# Antibody Fv variants against a bacterial VOC domain protein

The target is a bacterial VOC domain-containing protein. Its binding site combines hydrophobic strand and loop residues with an acidic loop and a short helical stretch. Every structure and binding outcome here is computed, and none is measured.

Target sequence: MAKVIGLGGIFFKSDDPQRLAQWYKTYLQVPVENWGGAAFYLNNLMPMAATGYSVWTPMGRDTDYLHPSSKEFMFNLIVDDLNEALSQVAEGGAELLAETEDSEFGRFGWFIDPDGNKVELWQPSTQT

Starting Fv, heavy and light chains: VH: EVKLVESGGGLVQPGGSRKLSCAASGFIFRRYSMAWVRQAPGKGPEWVAFINFGSDEIYYADTVTGRFTISRENAKNTLYLEMSSLRSEDTAMYYCARILQLLFVPIALGYWGQGTSVTVSS VL: DVVMTQTPLSLPVSLGDQASISCRSSQSVEDSQGESYLHWYLQKPGQSPKLLIYKASNRFSGVPDRFSGSGSGTDFTLKISRVEAEDLGVYFCSQTLQYPWTFGGGTKLEIK

Folding the sequences together gives this model.
């Protein structure tokens, strides 16, 4: 019997993939390579994320959690410093959302990128 | 800081109805699943109901199914418990709880309010 | 339903003692990934329960490191390395793997 054993990657559409990738490289230091995207190696993440998992979950059609984005998805990016990351994307022209959240598992903030995607930034708690 | 304040308790006759409220502050309410838990005098806690952040997953204890309804108004940061056909065994302190969760994965009853007392007696 | 059984029901201690409380579930509280959804609470007199330990061994925010949890499957233990006056009260274990979520009957930690 076959089963899904993990989340391997996310692939999404953009009106200008090269421009969008360069924006993330410039303002969030996403390690964009010459093939146009980035790979995040799981071994490099394990010391920073105590839980060791990624989350995949559908949300109801009427959810307001993705607002103000009209896109059908939101992705979460792990950052080392939330305040600096928010400042950097604001310098890049992103729309910052006013809310931030402190939780037992770290800090969260949100912005709208140049393509209109809502992005959640997560600075995990320093737990090792 | 997470704050949960329950209200709406009191004395009620058997067969009666009561609606409890829980005012939430100190966190982004619409991100969190919530629960009601009750504790009869001298007894351990009993989980009553769960509602997720979007109200599309709702669960009840068998002891209250069909009589109690959990709901929420995310715009008002408020959780509710509508209780009907009340019985003497429903007498308890009723607590509102915010779920401890990571990226929407529920873990435990993380933060509890101070409770509101419901007494079912003639 | 998953029945949670705690022992002892009462645990008299002197301040500074080590204390150990047991919780047994009627069936496994491990998910398919091996994580135990077993949690510990302390309820002081006149207060609501407070979370101490989640998923068997993880201390909740603000909980002193003299509290530790261990166990897997159906057998779990809460230890307090040096009991302080503020630790007195009733301890509950709880599982959240299956609905209905259930609690143990409690263990009263008291001076004597």
């Amino acid at each position: 019997m076959a089963k899904v054993i993990g989340l391997g990657g996310i692939f999404f559409k953009s009106d200008d993939p090269q421009r969008l990738a360069q924006w993330y490289k410039t303002y969030l230091q996403v390690p964009v390579e010459n093939w146009g995207g980035a790979a995040f190696y799981l071994n490099n993440l394990m010391p920073m994320a105590a839980t060791g998992y990624s989350v995949w979950t559908p949300m109801g059609r009427d959810t307001d959690y993705l607002h103000p984005s009209s896109k059908e998805f939101m992705f979460n990016l792990i950052v080392d410093d939330l305040n600096e990351a928010l400042s950097q994307v604001a310098e890049g022209g992103a729309e910052l959302l006013a809310e931030t959240e402190d939780s037992e598992f770290g800090r969260f903030g949100w912005f709208i990128d140049p393509d209109g995607n809502k992005v959640e930034l997560w600075q995990p708690s320093t737990q090792t | 800081e997470v704050k949960l304040v329950e209200s709406g308790g009191g004395l009620v006759q058997p067969g009666g109805s009561r609606k409890l409220s829980c005012a939430a502050s100190g966190f982004i309410f619409r991100r969190y699943s919530m629960a009601w838990v009750r504790q009869a005098p001298g007894k351990g806690p009993e989980w009553v109901a769960f509602i997720n952040f979007g109200s599309d997953e709702i669960y009840y204890a068998d002891t209250v199914t069909g009589r109690f309804t959990i709901s929420r108004e995310n715009a008002k940061n408020t959780l509710y418990l509508e209780m009907s056909s009340l019985r003497s065994e429903d007498t308890a302190m009723y607590y509102c709880a915010r779920i401890l969760q990571l990226l929407f994965v529920p873990i435990a009853l993380g933060y509890w309010g101070q409770g509101t007392s419901v007494t079912v007696s003639s | 339903d998953v029945v949670m059984t705690q022992t002892p029901l009462s645990l008299p201690v002197s301040l500074g003692d080590q204390a150990s409380i047991s919780c047994r579930s009627s069936q496994s509280v491990e998910d398919s990934q091996g994580e135990s959804y077993l949690h510990w609470y302390l309820q002081k007199p006149g207060q609501s329960p407070k979370l101490l330990i989640y998923k068997a061994s993880n201390r909740f925010s603000g909980v002193p490191d003299r509290f530790s949890g261990s166990g897997s499957g159906t057998d779990f233990t809460l230890k307090i390395s040096r009991v302080e006056a503020e630790d007195l009260g009733v301890y509950f274990c709880s599982q959240t793997l299956q609905y209905p979520w259930t609690f143990g009957g409690g263990t009263k930690l008291e001076i004597k």

Numbering is sequential along each chain, with no antibody scheme applied. In the starting model, the first baseline, heavy CDR-H3 lays hydrophobic side chains on target Tyr53, Val55, Met59, Phe105 and Trp122. Heavy CDR-H1 meets target Tyr65, Glu99, Glu101 and Trp110, while the light chain reaches target Glu104 and Phe105.

## 1. Heavy p.Phe27Tyr and p.Ile28Asp

This variant's predicted grip on the target is far looser than before. In the baseline's CDR-H1, heavy Phe27 grazes target Glu101, and heavy Ile28 rests against target Glu99, Glu101 and Trp110. The variant cannot be placed reliably, so its contacts are unknown. Aspartate between glutamates may be repelled, though the tyrosine could also contribute.

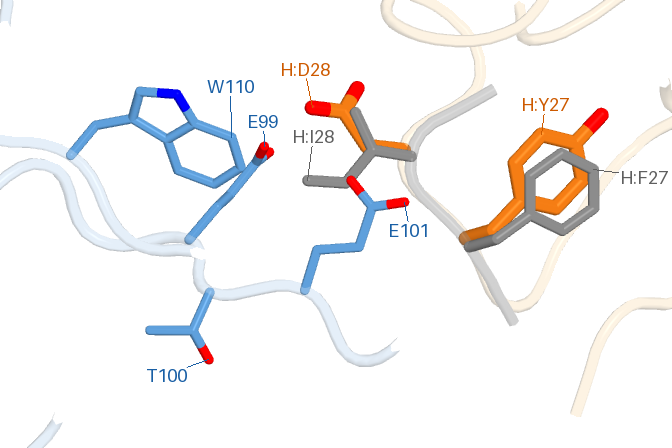
Heavy p.Phe27Tyr and p.Ile28Asp near target Glu99, Glu101 and Trp110, with old side chains gray, new ones orange and target residues blue. Throughout, dashed lines are the polar contacts of just the one model drawn; only those that persist from model to model count as bonds in the text.

## 2. Heavy p.Ile28Lys and light p.Tyr54Ser

Once these substitutions are made, the binder is expected to hold the target much more loosely than the baseline does. No dependable binding geometry emerges. Lysine might complement the glutamates around heavy Ile28, but it replaces a branched hydrophobe touching target Trp110. Serine removes the light framework ring that lies on target Phe105. Either loss could matter.

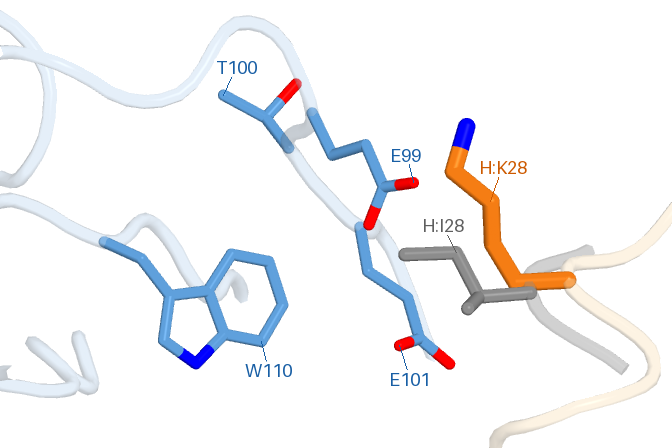
Heavy p.Ile28Lys beside target Glu99, Glu101 and Trp110.

## 3. Heavy p.Arg31Tyr and p.Leu102Ile

For this variant, predicted binding deteriorates. In the baseline, heavy Arg31 of CDR-H1 contacts target Tyr65 and Trp110 and forms a salt bridge with target Glu120. Heavy Leu102 of CDR-H3 sits among target Thr51, Tyr53, Phe105 and Trp122. A bulky ring or a shifted branch point could disturb these fits, but the variant's placement is too uncertain to tell.

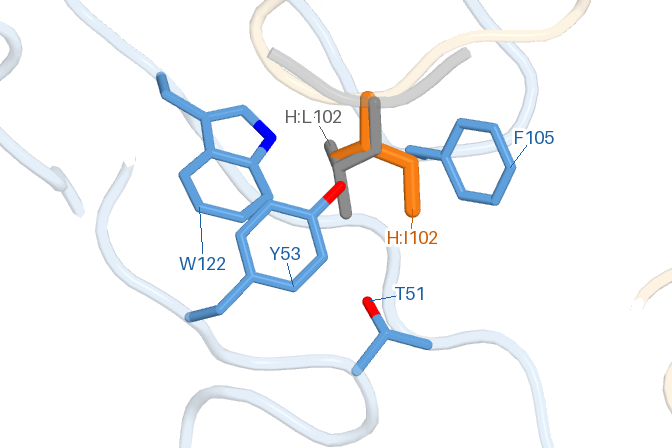
Heavy p.Leu102Ile among target Thr51, Tyr53, Phe105 and Trp122.

## 4. Heavy p.Leu103Val and light p.Tyr54Phe

This pair, compared with the baseline, is predicted to reduce affinity sharply. Heavy Leu103 in CDR-H3 reaches target Val55, Phe108 and Trp122, and valine may be too short to do so. Phenylalanine keeps the light chain ring that meets target Phe105 but drops its hydroxyl. With no trustworthy model of the complex, the cause stays open.

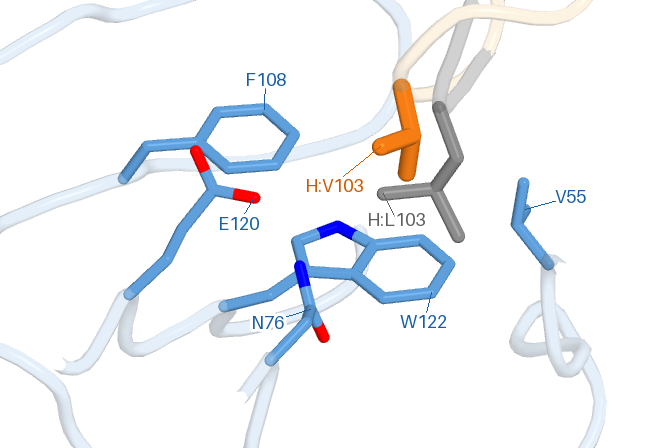
Heavy p.Leu103Val near target Val55, Phe108 and Trp122.

## 5. Heavy p.Ile28Leu and p.Gly54Asp

This variant's modelled grip is tighter than before, and it becomes the baseline. Heavy Leu28 keeps isoleucine's contacts, including a backbone hydrogen bond to target Glu101. In CDR-H2, where glycine made no lasting contact, heavy Asp54 touches and hydrogen-bonds to target Thr63, despite the nearby negative charge of target Asp64. Heavy Leu102 loses target Thr51. The new bond is a plausible benefit, but leucine may share the credit.

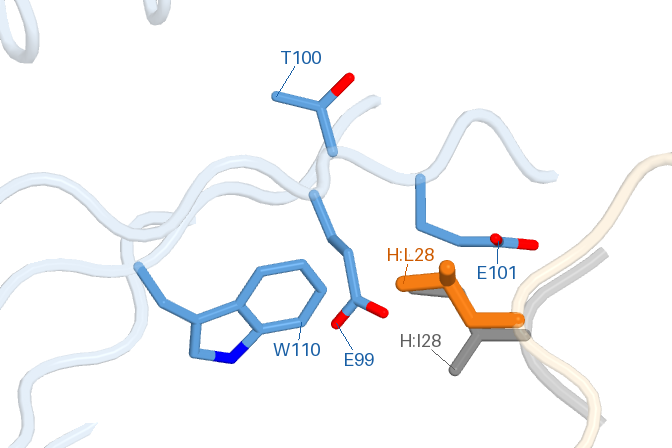
Heavy p.Ile28Leu beside target Glu99, Glu101 and Trp110.

## 6. Heavy p.Leu103Lys and light p.Ser61Gly

With these substitutions, the binder is predicted to grip far more loosely than the baseline. Heavy Leu103 contacts only target Val55 in the current baseline, whereas lysine also reaches target Phe108 and Trp122. Light position 61, in CDR-L2, brushes target Glu104 with either residue. Burying a charge among hydrophobic side chains probably costs more than the added contact returns, although the glycine may also hurt.

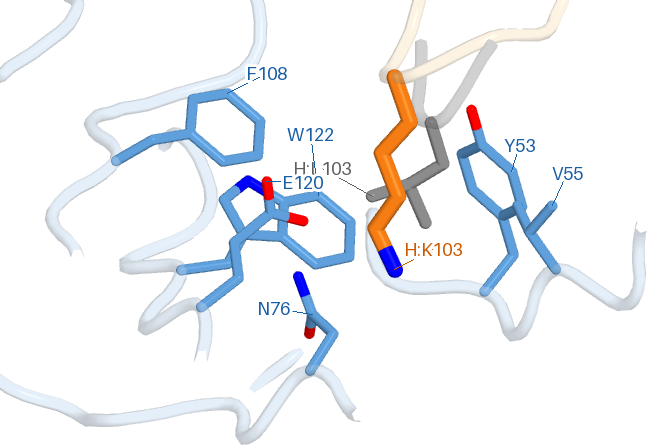
Heavy p.Leu103Lys near target Val55, Phe108 and Trp122.

## 7. Heavy p.Leu28Ser and p.Arg30His

Binding probably deteriorates in this CDR-H1 variant's model. Heavy Ser28 hydrogen-bonds to target Glu99 and Glu101 but gives up leucine's close fit against them and target Trp110. Heavy His30 replaces arginine's salt bridge to target Glu99 with a hydrogen bond and ends the like-charge approach to target Lys118. The polar bonds apparently fail to repay the lost nonpolar contact, the lost ion pair, or both.

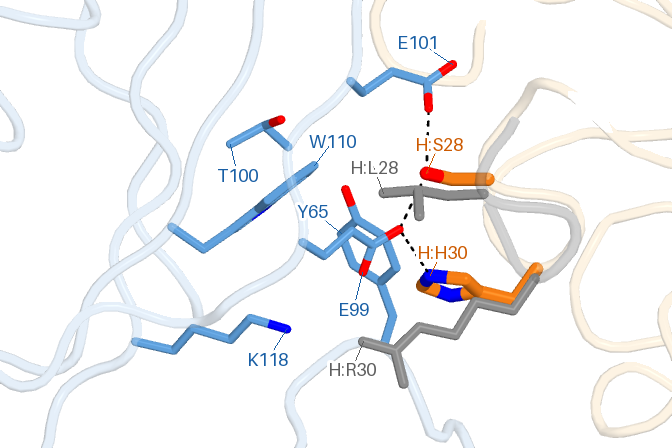
Heavy p.Leu28Ser and p.Arg30His near target Glu99, Glu101, Trp110 and Lys118.

## 8. Light p.Arg59Met

This substitution is predicted to preserve affinity at about the baseline's level, and it is not kept. Neither residue at this CDR-L2 position engages the target consistently, which may explain the indifference. Elsewhere, heavy Arg30 gains a hydrogen bond to target Thr63 and moves away from target Lys118, without evident benefit.

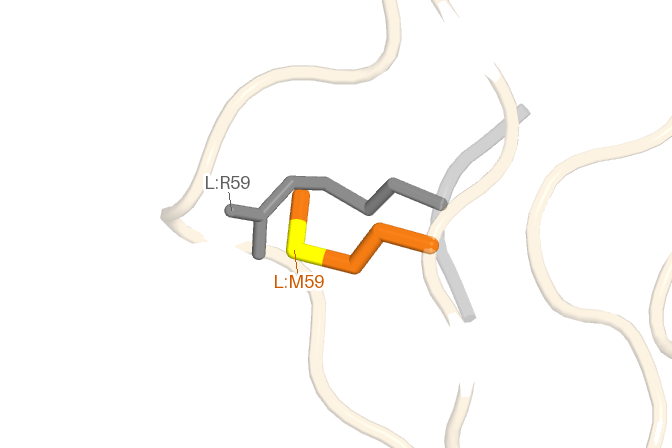
Light p.Arg59Met, with no target residue close enough to draw.

## 9. Heavy p.Ile107Val and light p.Ser61Gly

This variant's computed grip is looser than before. Heavy Ile107 in CDR-H3 leans on target Phe105, a contact the shorter valine loses, and heavy Val105 also parts from target Tyr53. Light Gly61, like serine, only skims target Glu104. Thinner hydrophobic contact is the likelier cause, but the glycine is never tested alone.

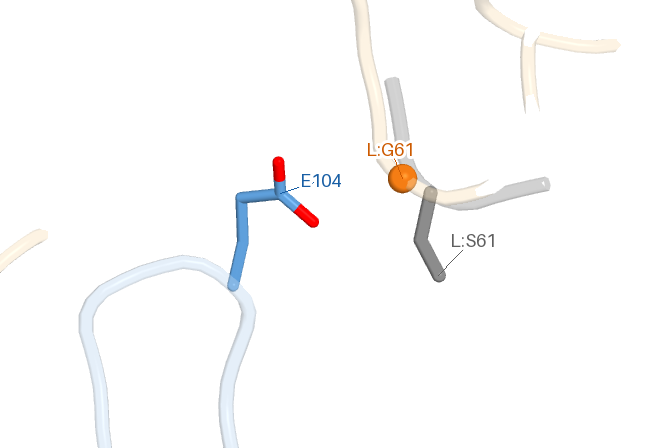
Light p.Ser61Gly beside target Glu104.

## 10. Heavy p.Asp56Ser and p.Leu103Phe

Once both are made, the binder is expected to hold the target more loosely than the baseline does. Heavy Ser56 in CDR-H2 loses aspartate's marginal contact with target Gly60. Heavy Phe103 keeps target Val55 and adds target Asn76, Phe108 and Trp122, while heavy Asp54 trades its hydrogen bond to target Thr63 for one to the target Gly60 backbone. The ring may crowd the site, or the CDR-H2 rearrangement may be costly.

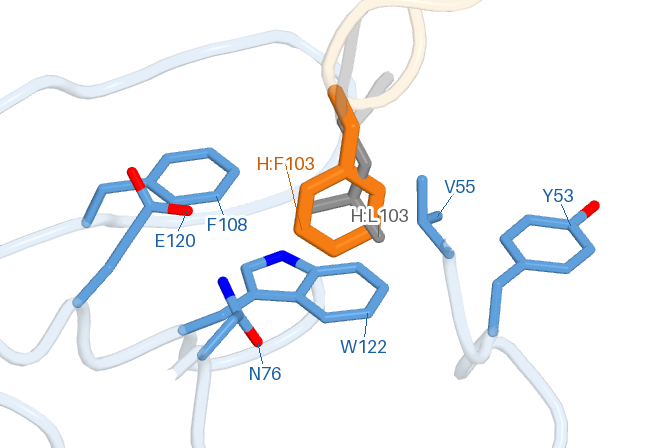
Heavy p.Leu103Phe near target Val55, Asn76, Phe108 and Trp122.

## 11. Heavy p.Val105Leu and light p.Phe60Val

Predicted binding persists essentially unchanged, and the baseline stays. Heavy Leu105 in CDR-H3 keeps valine's contact with target Tyr53 but loses target Val55. Light Val60 in CDR-L2 scarcely reaches target Glu104, which phenylalanine lay against, while light Ser61 gains a hydrogen bond to that glutamate. These positions may be tolerant, or the effects may cancel.

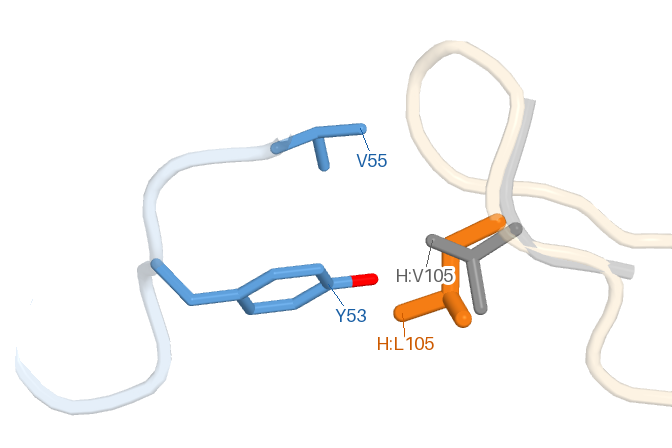
Heavy p.Val105Leu beside target Tyr53 and Val55.

## 12. Heavy p.Phe53Leu and p.Phe104Leu

This pair is predicted to enhance affinity over the baseline, and both substitutions are kept. In CDR-H2, heavy Phe53 touches target Met59, whereas leucine meets target Tyr65. In CDR-H3, heavy Leu104 retains phenylalanine's contacts with both target residues. Heavy Arg30 also leaves the like-charged target Lys118. Smaller, flexible side chains may fit this patch better than rings, though their separate contributions are unknown.

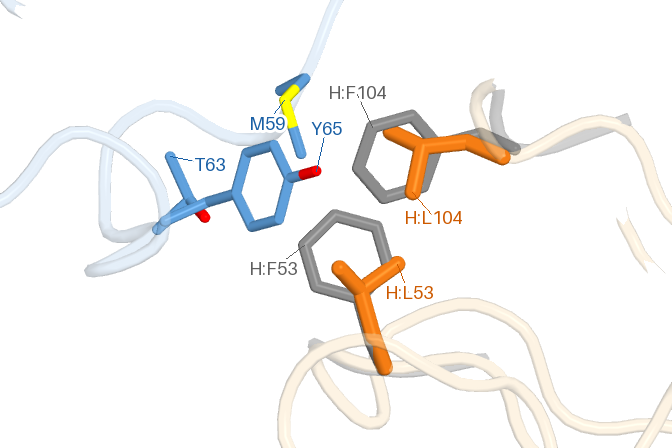
Heavy p.Phe53Leu and p.Phe104Leu near target Met59, Thr63 and Tyr65.

## 13. Heavy p.Leu28Ile and p.Leu104Phe

With these starting residues restored, the predicted grip is far looser than the baseline's. Heavy Ile28 makes the same contacts as leucine, while heavy Phe104 keeps target Tyr65 but loses target Met59. Heavy Arg30 leaves target Asp64 and Tyr65 for a salt bridge with target Glu99. Leucine seems preferable at one or both positions, but the contacts hardly explain so large a drop.

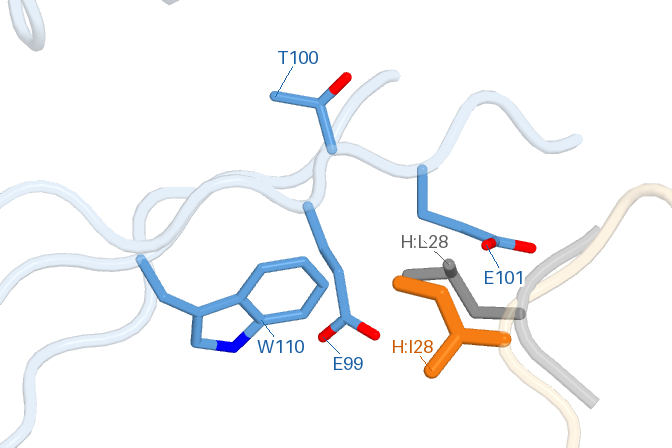
Heavy p.Leu28Ile beside target Glu99, Glu101 and Trp110.

## 14. Heavy p.Asp54Asn

After this substitution, the binder is expected to grip more loosely than the baseline. Asparagine keeps the contact and hydrogen bond with target Thr63 and removes the like-charge pairing with target Asp64. However, heavy Leu104 loses target Met59, and heavy Arg30 again moves from target Asp64 and Tyr65 to Glu99. The carboxylate may accept a stronger hydrogen bond or help position the neighbouring loops.

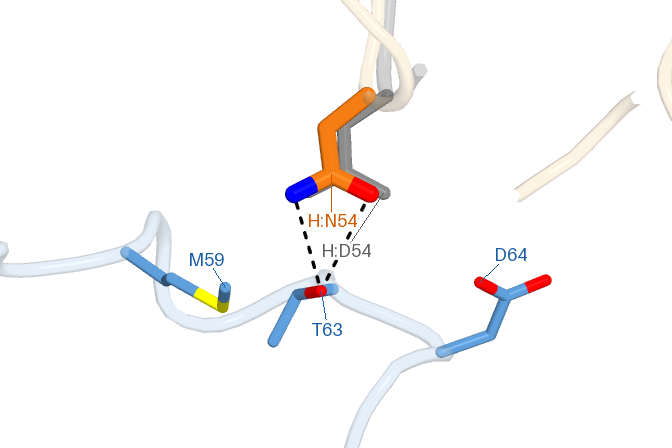
Heavy p.Asp54Asn near target Met59, Thr63 and Asp64.

## 15. Heavy p.Arg31Ile

For this variant, predicted binding improves, making it the baseline. Isoleucine gives up arginine's salt bridge to target Glu120 and hydrogen bond to target Tyr65, but still fits against target Tyr65 and Trp110. A compact hydrophobe plausibly suits these rings without the cost of stripping water from a charge.

Heavy Asp54 gains a hydrogen bond to the target Asp64 backbone, and heavy Leu28 eases off target Glu101 while keeping its backbone bond. Heavy Arg30 shifts to target Glu99 here too, so that shift alone is unlikely to explain the losses in variants 13 and 14.

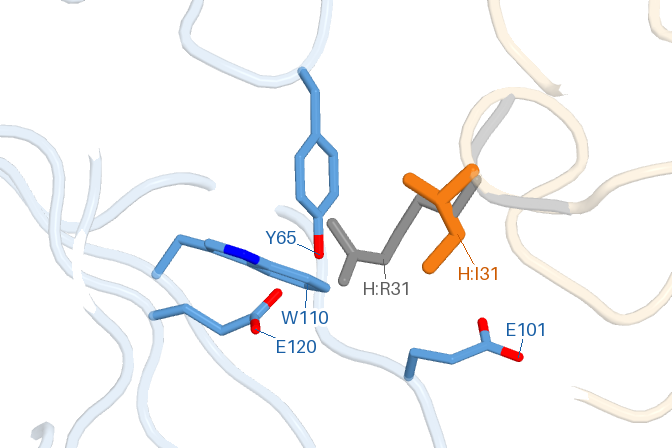
Heavy p.Arg31Ile near target Tyr65, Trp110 and Glu120.

## 16. Light p.Gln33Asn

Compared with the baseline, this substitution is predicted to leave affinity about the same, and it is not adopted. This CDR-L1 position makes no persistent target contact with either residue, so shortening the side chain presumably matters little.

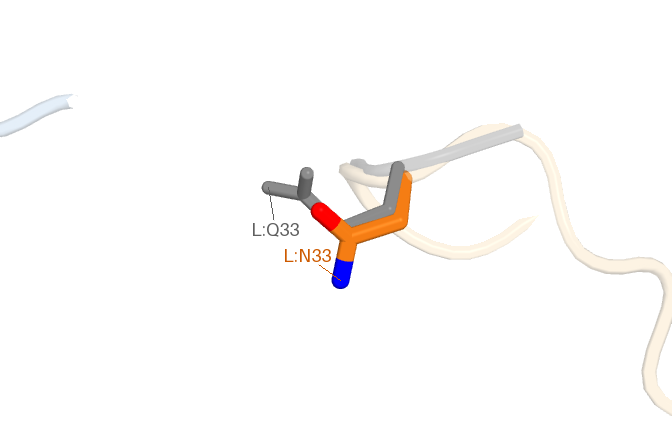
Light p.Gln33Asn, with no target residue near enough to show.

## 17. Heavy p.Leu102Ala

This variant's modelled grip is looser than before, so the baseline stands. Alanine keeps the backbone hydrogen bond to target Tyr53 and the contact with target Phe105, but loses leucine's fit against target Thr51, Tyr53 and Trp122. Heavy Ile31 also loses target Trp110, while heavy Leu53 picks up target Met59. Leucine's bulk appears necessary to fill this aromatic cluster.

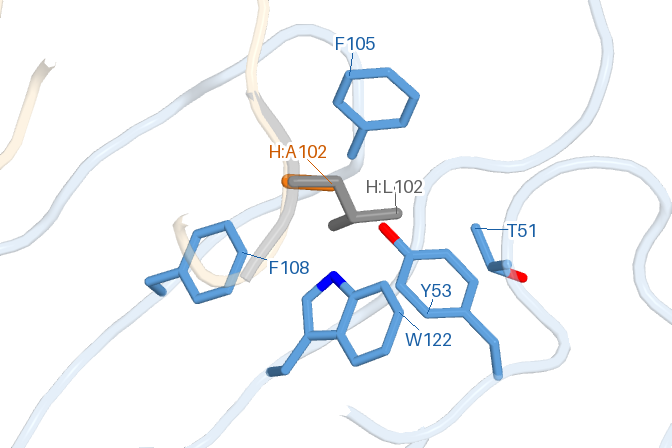
Heavy p.Leu102Ala among target Thr51, Tyr53, Phe105 and Trp122.

## The resulting design

Variant 15 is the best overall, with a confidently modelled interface and predicted binding far better than the start's. It carries heavy p.Ile28Leu, p.Arg31Ile, p.Phe53Leu, p.Gly54Asp and p.Phe104Leu, with the light chain unchanged.

Final Fv sequences: VH: EVKLVESGGGLVQPGGSRKLSCAASGFLFRIYSMAWVRQAPGKGPEWVAFINLDSDEIYYADTVTGRFTISRENAKNTLYLEMSSLRSEDTAMYYCARILQLLLVPIALGYWGQGTSVTVSS VL: DVVMTQTPLSLPVSLGDQASISCRSSQSVEDSQGESYLHWYLQKPGQSPKLLIYKASNRFSGVPDRFSGSGSGTDFTLKISRVEAEDLGVYFCSQTLQYPWTFGGGTKLEIK

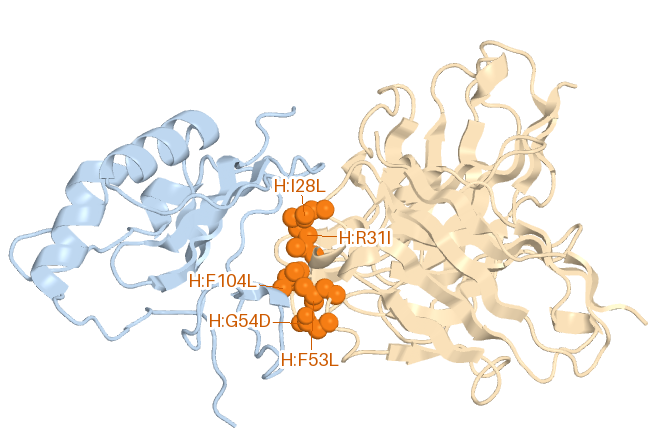
The whole final complex, with the target pale blue, the binder pale orange and side chains that differ from the start as orange spheres.

## What this target wants

The predictions favor medium-sized aliphatic side chains on the target's aromatic surfaces. Heavy Leu102, Leu103, Val105 and Ile107 cover the region around target Tyr53, Val55, Phe105 and Trp122, helped by light Tyr54. Heavy Leu28 and Ile31 meet target Trp110, and heavy Ile31, Leu53 and Leu104 gather around target Tyr65.

Polar contacts border these patches. Heavy Asp54 bonds to target Thr63 and the Asp64 backbone, and heavy Arg30 pairs with target Glu99. Heavy Tyr32 bonds to target Glu101, and heavy Arg98 and Tyr111 to target Glu104, though these residues are never varied.

Single substitutions give the clearest predicted preferences, all in the heavy chain: isoleucine over arginine at 31, aspartate over asparagine at 54, and leucine over alanine at 102. Paired substitutions argue more tentatively against polar or charged residues at heavy 28, replacing heavy Leu103, shortening heavy Ile107 and altering light Tyr54. The models favor a snug nonpolar fit, and extra contacts or a salt bridge do not by themselves make a better design.